Antibody Fv design against a Shewanella DUF406 family protein

Target, a DUF406 family protein from Shewanella (possibly one domain of it): MIKQIKQQQGNVSDSCTECGSYVDIGAVVEAEDTILQLSFVGDDALLQAQSMQQVAQERFPDTKADIIDEDSAISLKLDFAFSVEKMIFQLENQL

Starting Fv, numbered sequentially along each chain: VH: EVQLVESGGGLVQPGGSLRLSCAASGFSIREHFIHWVRQAPGKGLEWVASIFTLEGTISYADSVKGRFTISADTSKNTAYLQMNSLRAEDTAVYYCARGRFSILVDEGRLYLWLAYWGQGTLVTVSS VL: DIQMTQSPSSLSASVGDRVTITCRASQSIGDNLAWYQQKPGKAPKLLIYSASTLQSGVPSRFSGSRSGTDFTLTISSLQPEDFATYYCQQNDGYTITFGQGTKVEIK

Modelled complex:
Amino acid sequence: MIKQIKQQQGNVSDSCTECGSYVDIGAVVEAEDTILQLSFVGDDALLQAQSMQQVAQERFPDTKADIIDEDSAISLKLDFAFSVEKMIFQLENQL
Amino acid sequence: EVQLVESGGGLVQPGGSLRLSCAASGFSIREHFIHWVRQAPGKGLEWVASIFTLEGTISYADSVKGRFTISADTSKNTAYLQMNSLRAEDTAVYYCARGRFSILVDEGRLYLWLAYWGQGTLVTVSS
Amino acid sequence: DIQMTQSPSSLSASVGDRVTITCRASQSIGDNLAWYQQKPGKAPKLLIYSASTLQSGVPSRFSGSRSGTDFTLTISSLQPEDFATYYCQQNDGYTITFGQGTKVEIK
């Protein structure tokens, strides 16, 4: 049902910017970390949000999406079925 | 700051025509819903029409379909309500408003609410 | 085709009273309800959207809630500036519907 990534390949705990060990390669992804919230501003912000929503749902069809007019921005909330899908989506779309 | 200013109201005879304007500032009307809502003297609020130019959406209340036309000129940042074949029951203060929305994509639901309002323009239809 | 029944149509209250206004939808609308305040001679002002989300700049004495198809606007301690008419609102697709209004008057 819910799939967790149990294998740790690297470290994500190091917040020291100069230590060089905060690289996220192979990082453990929390099972409940399934929400990605994106903000779009400027001309055609709604079209950009809809385009990203379509990319996410074509890639991961069980993903839920809400598009919200936040007054000065358009917010896209993506709720992935699994936390690993959120991670893959972010990597593939440079987010 | 977001502002909306209605104009073009006045006294008109039944069967006549009138064009209302909604001049917007502080945002692009192309990128937002613009709604017209009217209020007859001593009565409640009644939605009339909406436009969302970016999406190409235009909608009307049944009471005004075929008589009223909503439009927008994005170069002037102004929305319009052309009112034809006016009747006494069209007498009201007409407000324009900028709407906000939420789209629940998977449920196919659209939530609309009217976050910013103009101060209104009075239309009186009387002999 | 969704009807909104707002109650009461009017009420009298004193400063400091807790005031409750109800809006009932004829069918399920989820959280798709907004509340507006209108003072005489003024445009309506948005108070609450999505049933319970307070609009920026609105005092925290205003709150909204939902139970099924029943929606409630509550003013926890009525202030002199709160004497006004209140409207609920929903939409079905692009069609927008307001409740008939509740006038809150000085007792």

All structures and changes in binding were computational predictions, and none was checked by experiment.

In trial 1, the heavy F101→W/D106→K variant was predicted to bind far worse than the starting design. In CDR-H3, F101 had rested against target L46 and D69, sharing a backbone hydrogen bond with D69, while D106 had hydrogen-bonded to target Q57 and the A65 backbone. The variant could not be placed reliably. The larger ring may have crowded its site, or the lysine may have been repelled by neighbouring target K64.

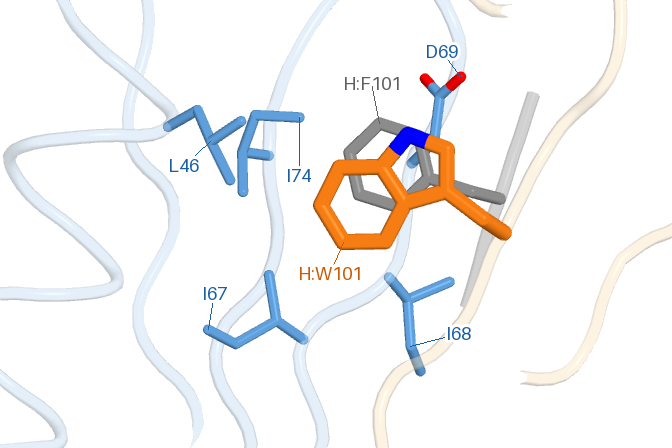
Heavy F101→W near target L46, I67 and D69, with the old side chain gray, the new one orange and target residues blue. In every panel, a dashed line is a polar contact in that particular model; only those that persist from model to model count as bonds in the text.

In trial 2, heavy E55→T/I103→V sharply lowered predicted affinity. E55 in CDR-H2 had touched target L46 and hydrogen-bonded to Q50. I103 in CDR-H3 had lain against target I67 and paired with its backbone. No dependable pose emerged, though either shortened side chain could plausibly have fallen short of its partner.

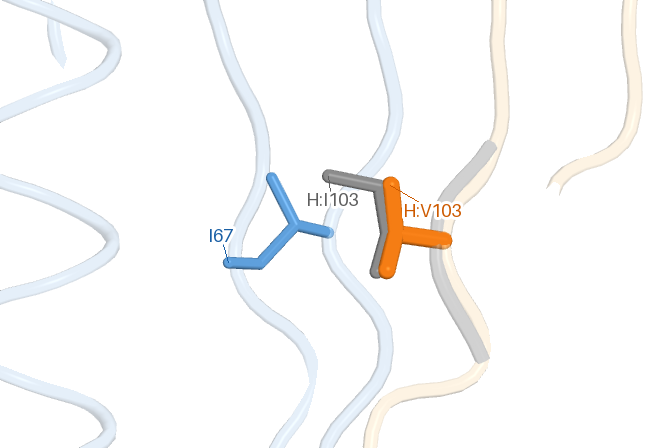
Heavy I103→V beside target I67.

In trial 3, the expected effect of heavy R100→L/F101→L on affinity was strongly detrimental. R100 had sat against target D69 and D71 and hydrogen-bonded to the D69 backbone. The variant's position was uncertain, but the swaps removed both a positive charge beside an acidic patch and the flat ring touching target L46, and either loss could have mattered.

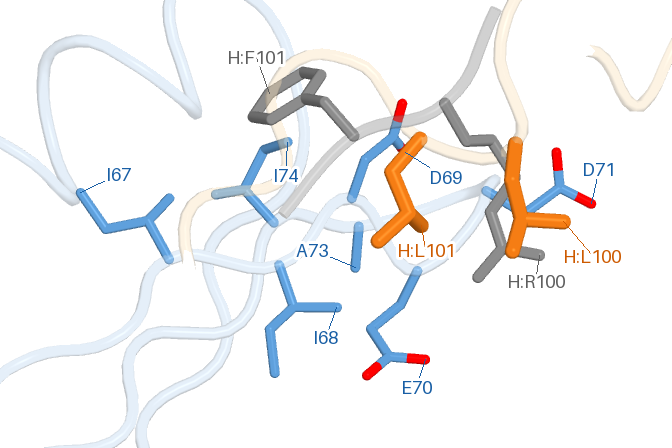
Heavy R100→L/F101→L laid onto the earlier pose, near target I67, D69 and D71.

In trial 4, heavy F52→L/L104→I drew a prediction of weaker binding. F52 in CDR-H2 had leaned on target L46, whereas leucine made no lasting contact. Heavy residue 104 only grazed target A65 and D66 before and after. The lost contact with L46 was therefore the likelier cause, although neither swap was tried alone.

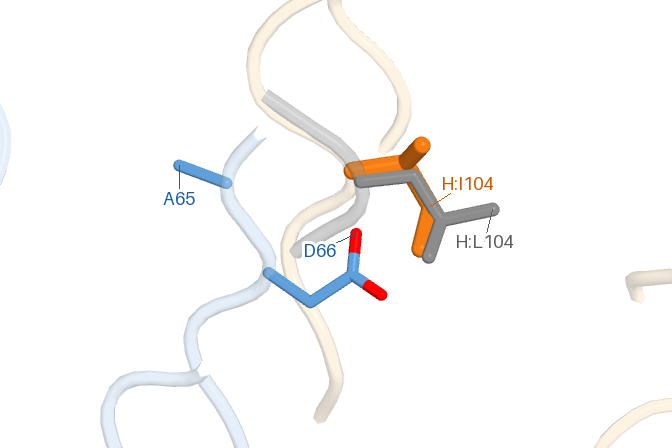
Heavy L104→I beside target A65 and D66.

In trial 5, modelled binding under heavy E31→N/F101→K was severely impaired. E31 in CDR-H1 had been close to target D43 and D44, so removing its charge might have eased repulsion. Lysine, however, put a flexible, charged chain where a ring had met the nonpolar target L46. With no trustworthy pose, any benefit at heavy 31 could not be judged.

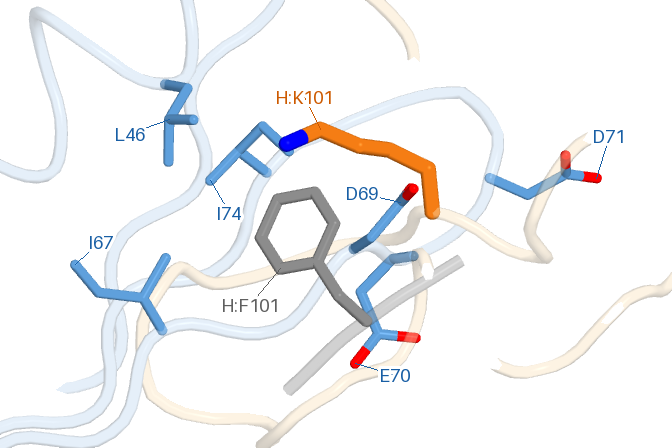
Heavy F101→K laid onto the earlier pose, near target L46, I67 and D69.

In trial 6, the heavy L104→R/D106→E variant was predicted to bind worse than the best design so far, still the starting one. R104 gained a salt bridge with target D66. E106 kept its contacts with target K64 and the A65 backbone, but lost the Q57 hydrogen bond and brought its negative charge near D66. Elsewhere, heavy R30 lost its salt bridge with target D44, and heavy E31 no longer lay near that residue. The losses apparently outweighed the gains.

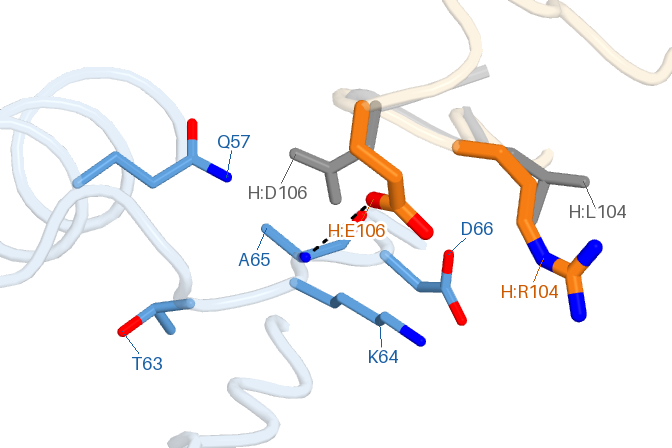
Heavy L104→R/D106→E near target Q57, K64, A65 and D66.

In trial 7, computed affinity fell steeply following heavy L54→Q/F101→S. L54 in CDR-H2 had nestled against L46 and L47 of the target. The bound arrangement was unresolved, but both swaps put polar groups where nonpolar ones had covered target L46, which probably weakened that hydrophobic cluster.

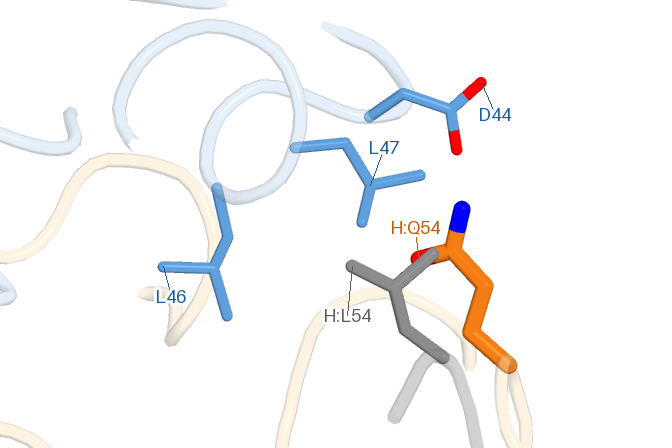
Heavy L54→Q laid onto the earlier pose, near target D44, L46 and L47.

In trial 8, the predicted effect of heavy E55→Q/F101→S was highly unfavourable. Again the variant found no convincing placement. Glutamine could in principle have kept the reach of E55 and its hydrogen bond to target Q50, so suspicion fell more on the loss of the ring at heavy 101.

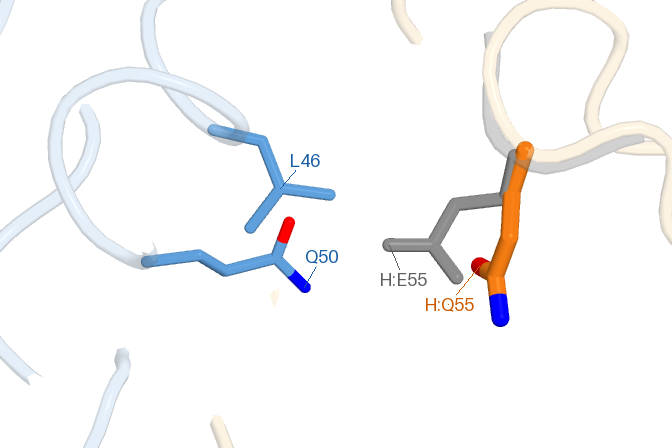
Heavy E55→Q laid onto the earlier pose, near target L46 and Q50.

In trial 9, heavy F101→N/S102→L came out far worse in the prediction. S102 had only brushed target I67 and I68, and the uncertain pose left open whether leucine reached them. Asparagine, small and polar, was probably a poor substitute for the ring against target L46.

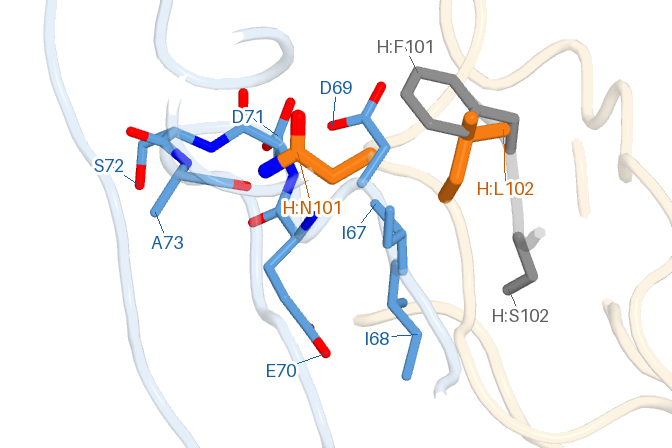
Heavy F101→N/S102→L laid onto the earlier pose, near target I67, I68 and D69.

In trial 10, predicted binding improved under heavy S28→N with light T53→N. Neither original residue had held a stable contact with the target. N28 in CDR-H1 just reached target D43, while light N53 in CDR-L2 still made no persistent contact. These contacts did not explain the gain. Both swaps were carried forward.

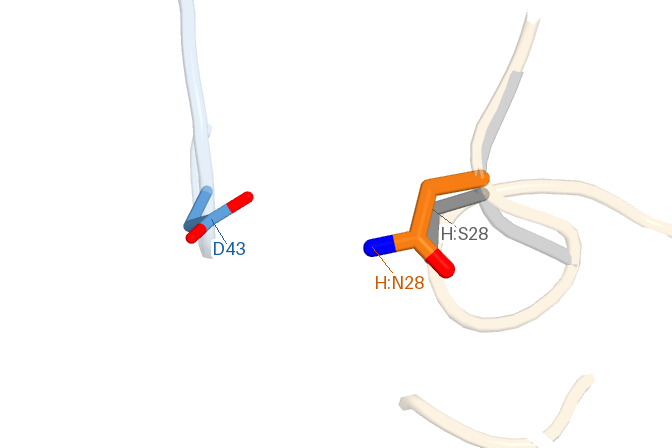
Heavy S28→N beside target D43.

In trial 11, the heavy H32→K/F101→Y variant was predicted to bind better than the best design so far. H32 in CDR-H1 had only skimmed target D69 and D71. K32 settled against D69, formed a salt bridge with it and hydrogen-bonded to the D71 backbone, as suited a long, positive side chain beside an acidic patch. Y101 retained the six-membered ring and the contacts of phenylalanine. The new contacts pointed to the lysine, but the swaps were not separated, and both were kept.

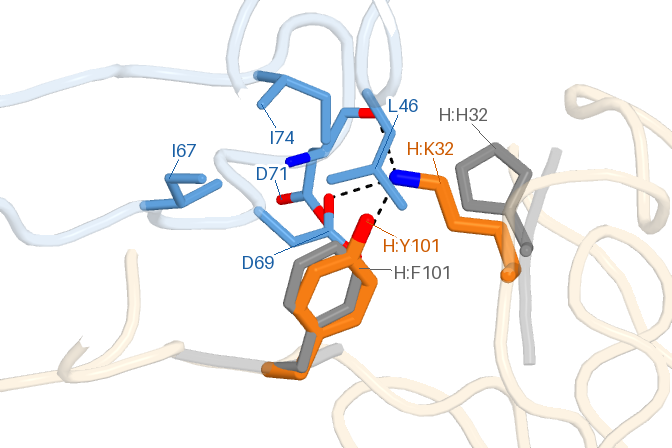
Heavy H32→K/F101→Y near target L46, D69 and D71.

In trial 12, predicted affinity after heavy G99→F/Y116→L dropped far below that of the best design so far. Y116 in CDR-H3 had lain against target D71 and hydrogen-bonded to it. Leucine, which has no hydroxyl, lost both interactions. F99 made only the same marginal contact with target D69 as glycine, so it added bulk for no evident return and may have strained the loop.

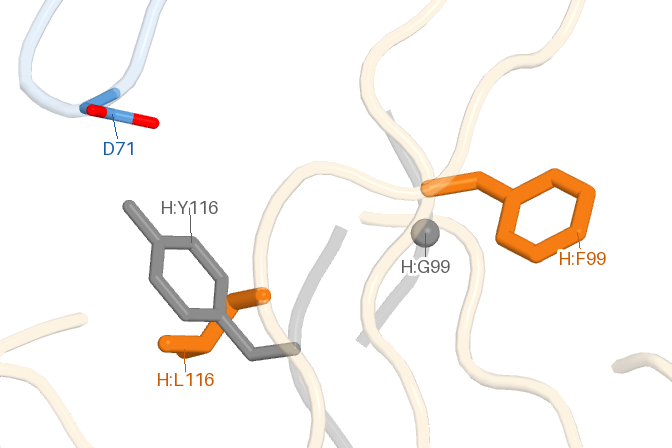
Heavy G99→F/Y116→L with target D71.

In trial 13, the computed effect of heavy Y101→H/V105→I on affinity was very damaging. V105 had fitted among target Q53, A65 and I67 and paired with the A65 backbone. No reliable complex was obtained. The smaller, more polar histidine ring may have covered target L46 poorly, though the extra carbon of isoleucine could also have contributed.

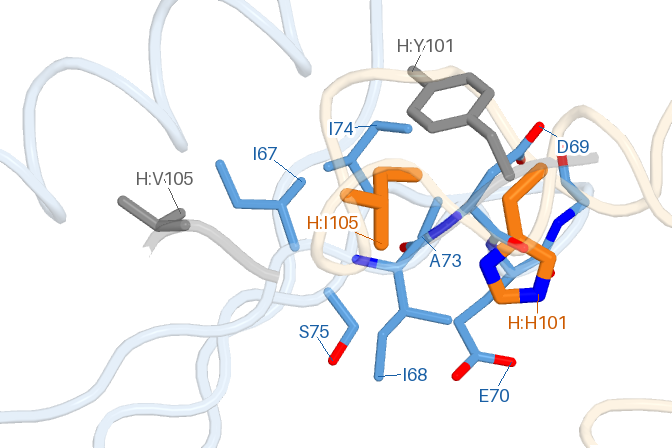
Heavy Y101→H/V105→I laid onto the earlier pose, near target I67, D69 and I74.

In trial 14, heavy S102→I/D106→N earned a prediction of stronger binding. I102 made firm nonpolar contact with target I68, which serine had scarcely reached. N106 kept the contacts of aspartate with target Q57, K64 and A65 and added a hydrogen bond to the T63 backbone, plausibly because its amide could donate one. Heavy L104 also closed in on target D66. Either swap could have helped, and both joined the best design so far.

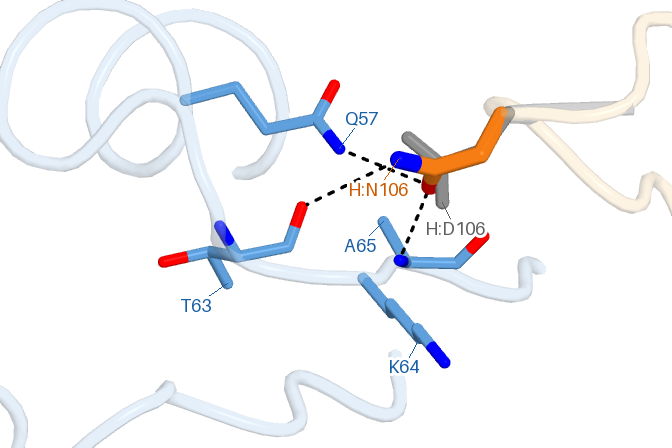
Heavy D106→N near target Q57, T63, K64 and A65.

In trial 15, modelled binding under heavy R98→Y/V105→Y was greatly impaired. R98 in CDR-H3 had formed a salt bridge with target D71 and a hydrogen bond to its backbone. Y98 still touched and hydrogen-bonded to D71 but offered no charge. Y105 kept the contacts of valine and added a hydrogen bond to target Q50. Meanwhile heavy E31 gained contacts with target D44 and L46, and heavy L54 lost L46. The missing salt bridge, or a shift forced by the larger ring at heavy 105, may have been responsible.

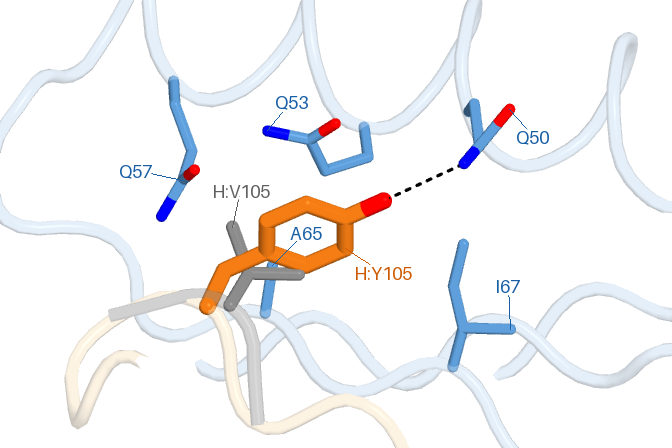
Heavy V105→Y near target Q50, Q53, A65 and I67.

The best design overall came from trial 14 and carried heavy S28→N/H32→K/F101→Y/S102→I/D106→N and light T53→N. It had a confidently modelled interface and was predicted to bind far better than the starting design.

Final sequence: VH: EVQLVESGGGLVQPGGSLRLSCAASGFNIREKFIHWVRQAPGKGLEWVASIFTLEGTISYADSVKGRFTISADTSKNTAYLQMNSLRAEDTAVYYCARGRYIILVNEGRLYLWLAYWGQGTLVTVSS VL: DIQMTQSPSSLSASVGDRVTITCRASQSIGDNLAWYQQKPGKAPKLLIYSASNLQSGVPSRFSGSRSGTDFTLTISSLQPEDFATYYCQQNDGYTITFGQGTKVEIK

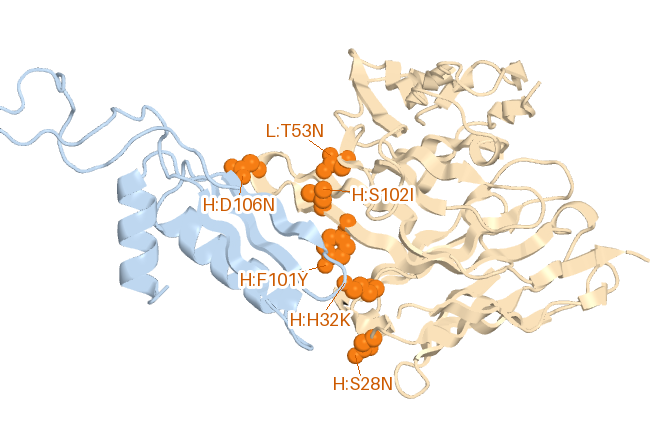
The final complex, with the target pale blue, the binder pale orange and side chains that differ from the start as orange spheres.

The predictions favoured a heavy-chain interface in which CDR-H3 ran along a target strand, with heavy 101, 103 and 105 pairing backbone to backbone with target D69, I67 and A65. The preferred side chains there were nonpolar, with heavy I102, I103 and V105 meeting target I68, I67 and A65. Short, neutral heavy N106 supplied hydrogen bonds at the end of that stretch.

Target L46, on a helix, appeared to want hydrophobic cover from heavy F52, L54 and a phenylalanine or tyrosine at heavy 101, with heavy E55 alongside. The acidic run of target D69, E70 and D71 was best matched by positive charges at heavy K32, R100 and R98 respectively, plus a hydrogen bond from heavy Y116.

The predictions argued against any other residue tried at heavy 101, thinning the cover over target L46, removing charged or hydrogen-bonding partners from the acidic run, and lengthening heavy 105 or 106. Because every swap was made in a pair, these preferences remained inferences about the individual positions.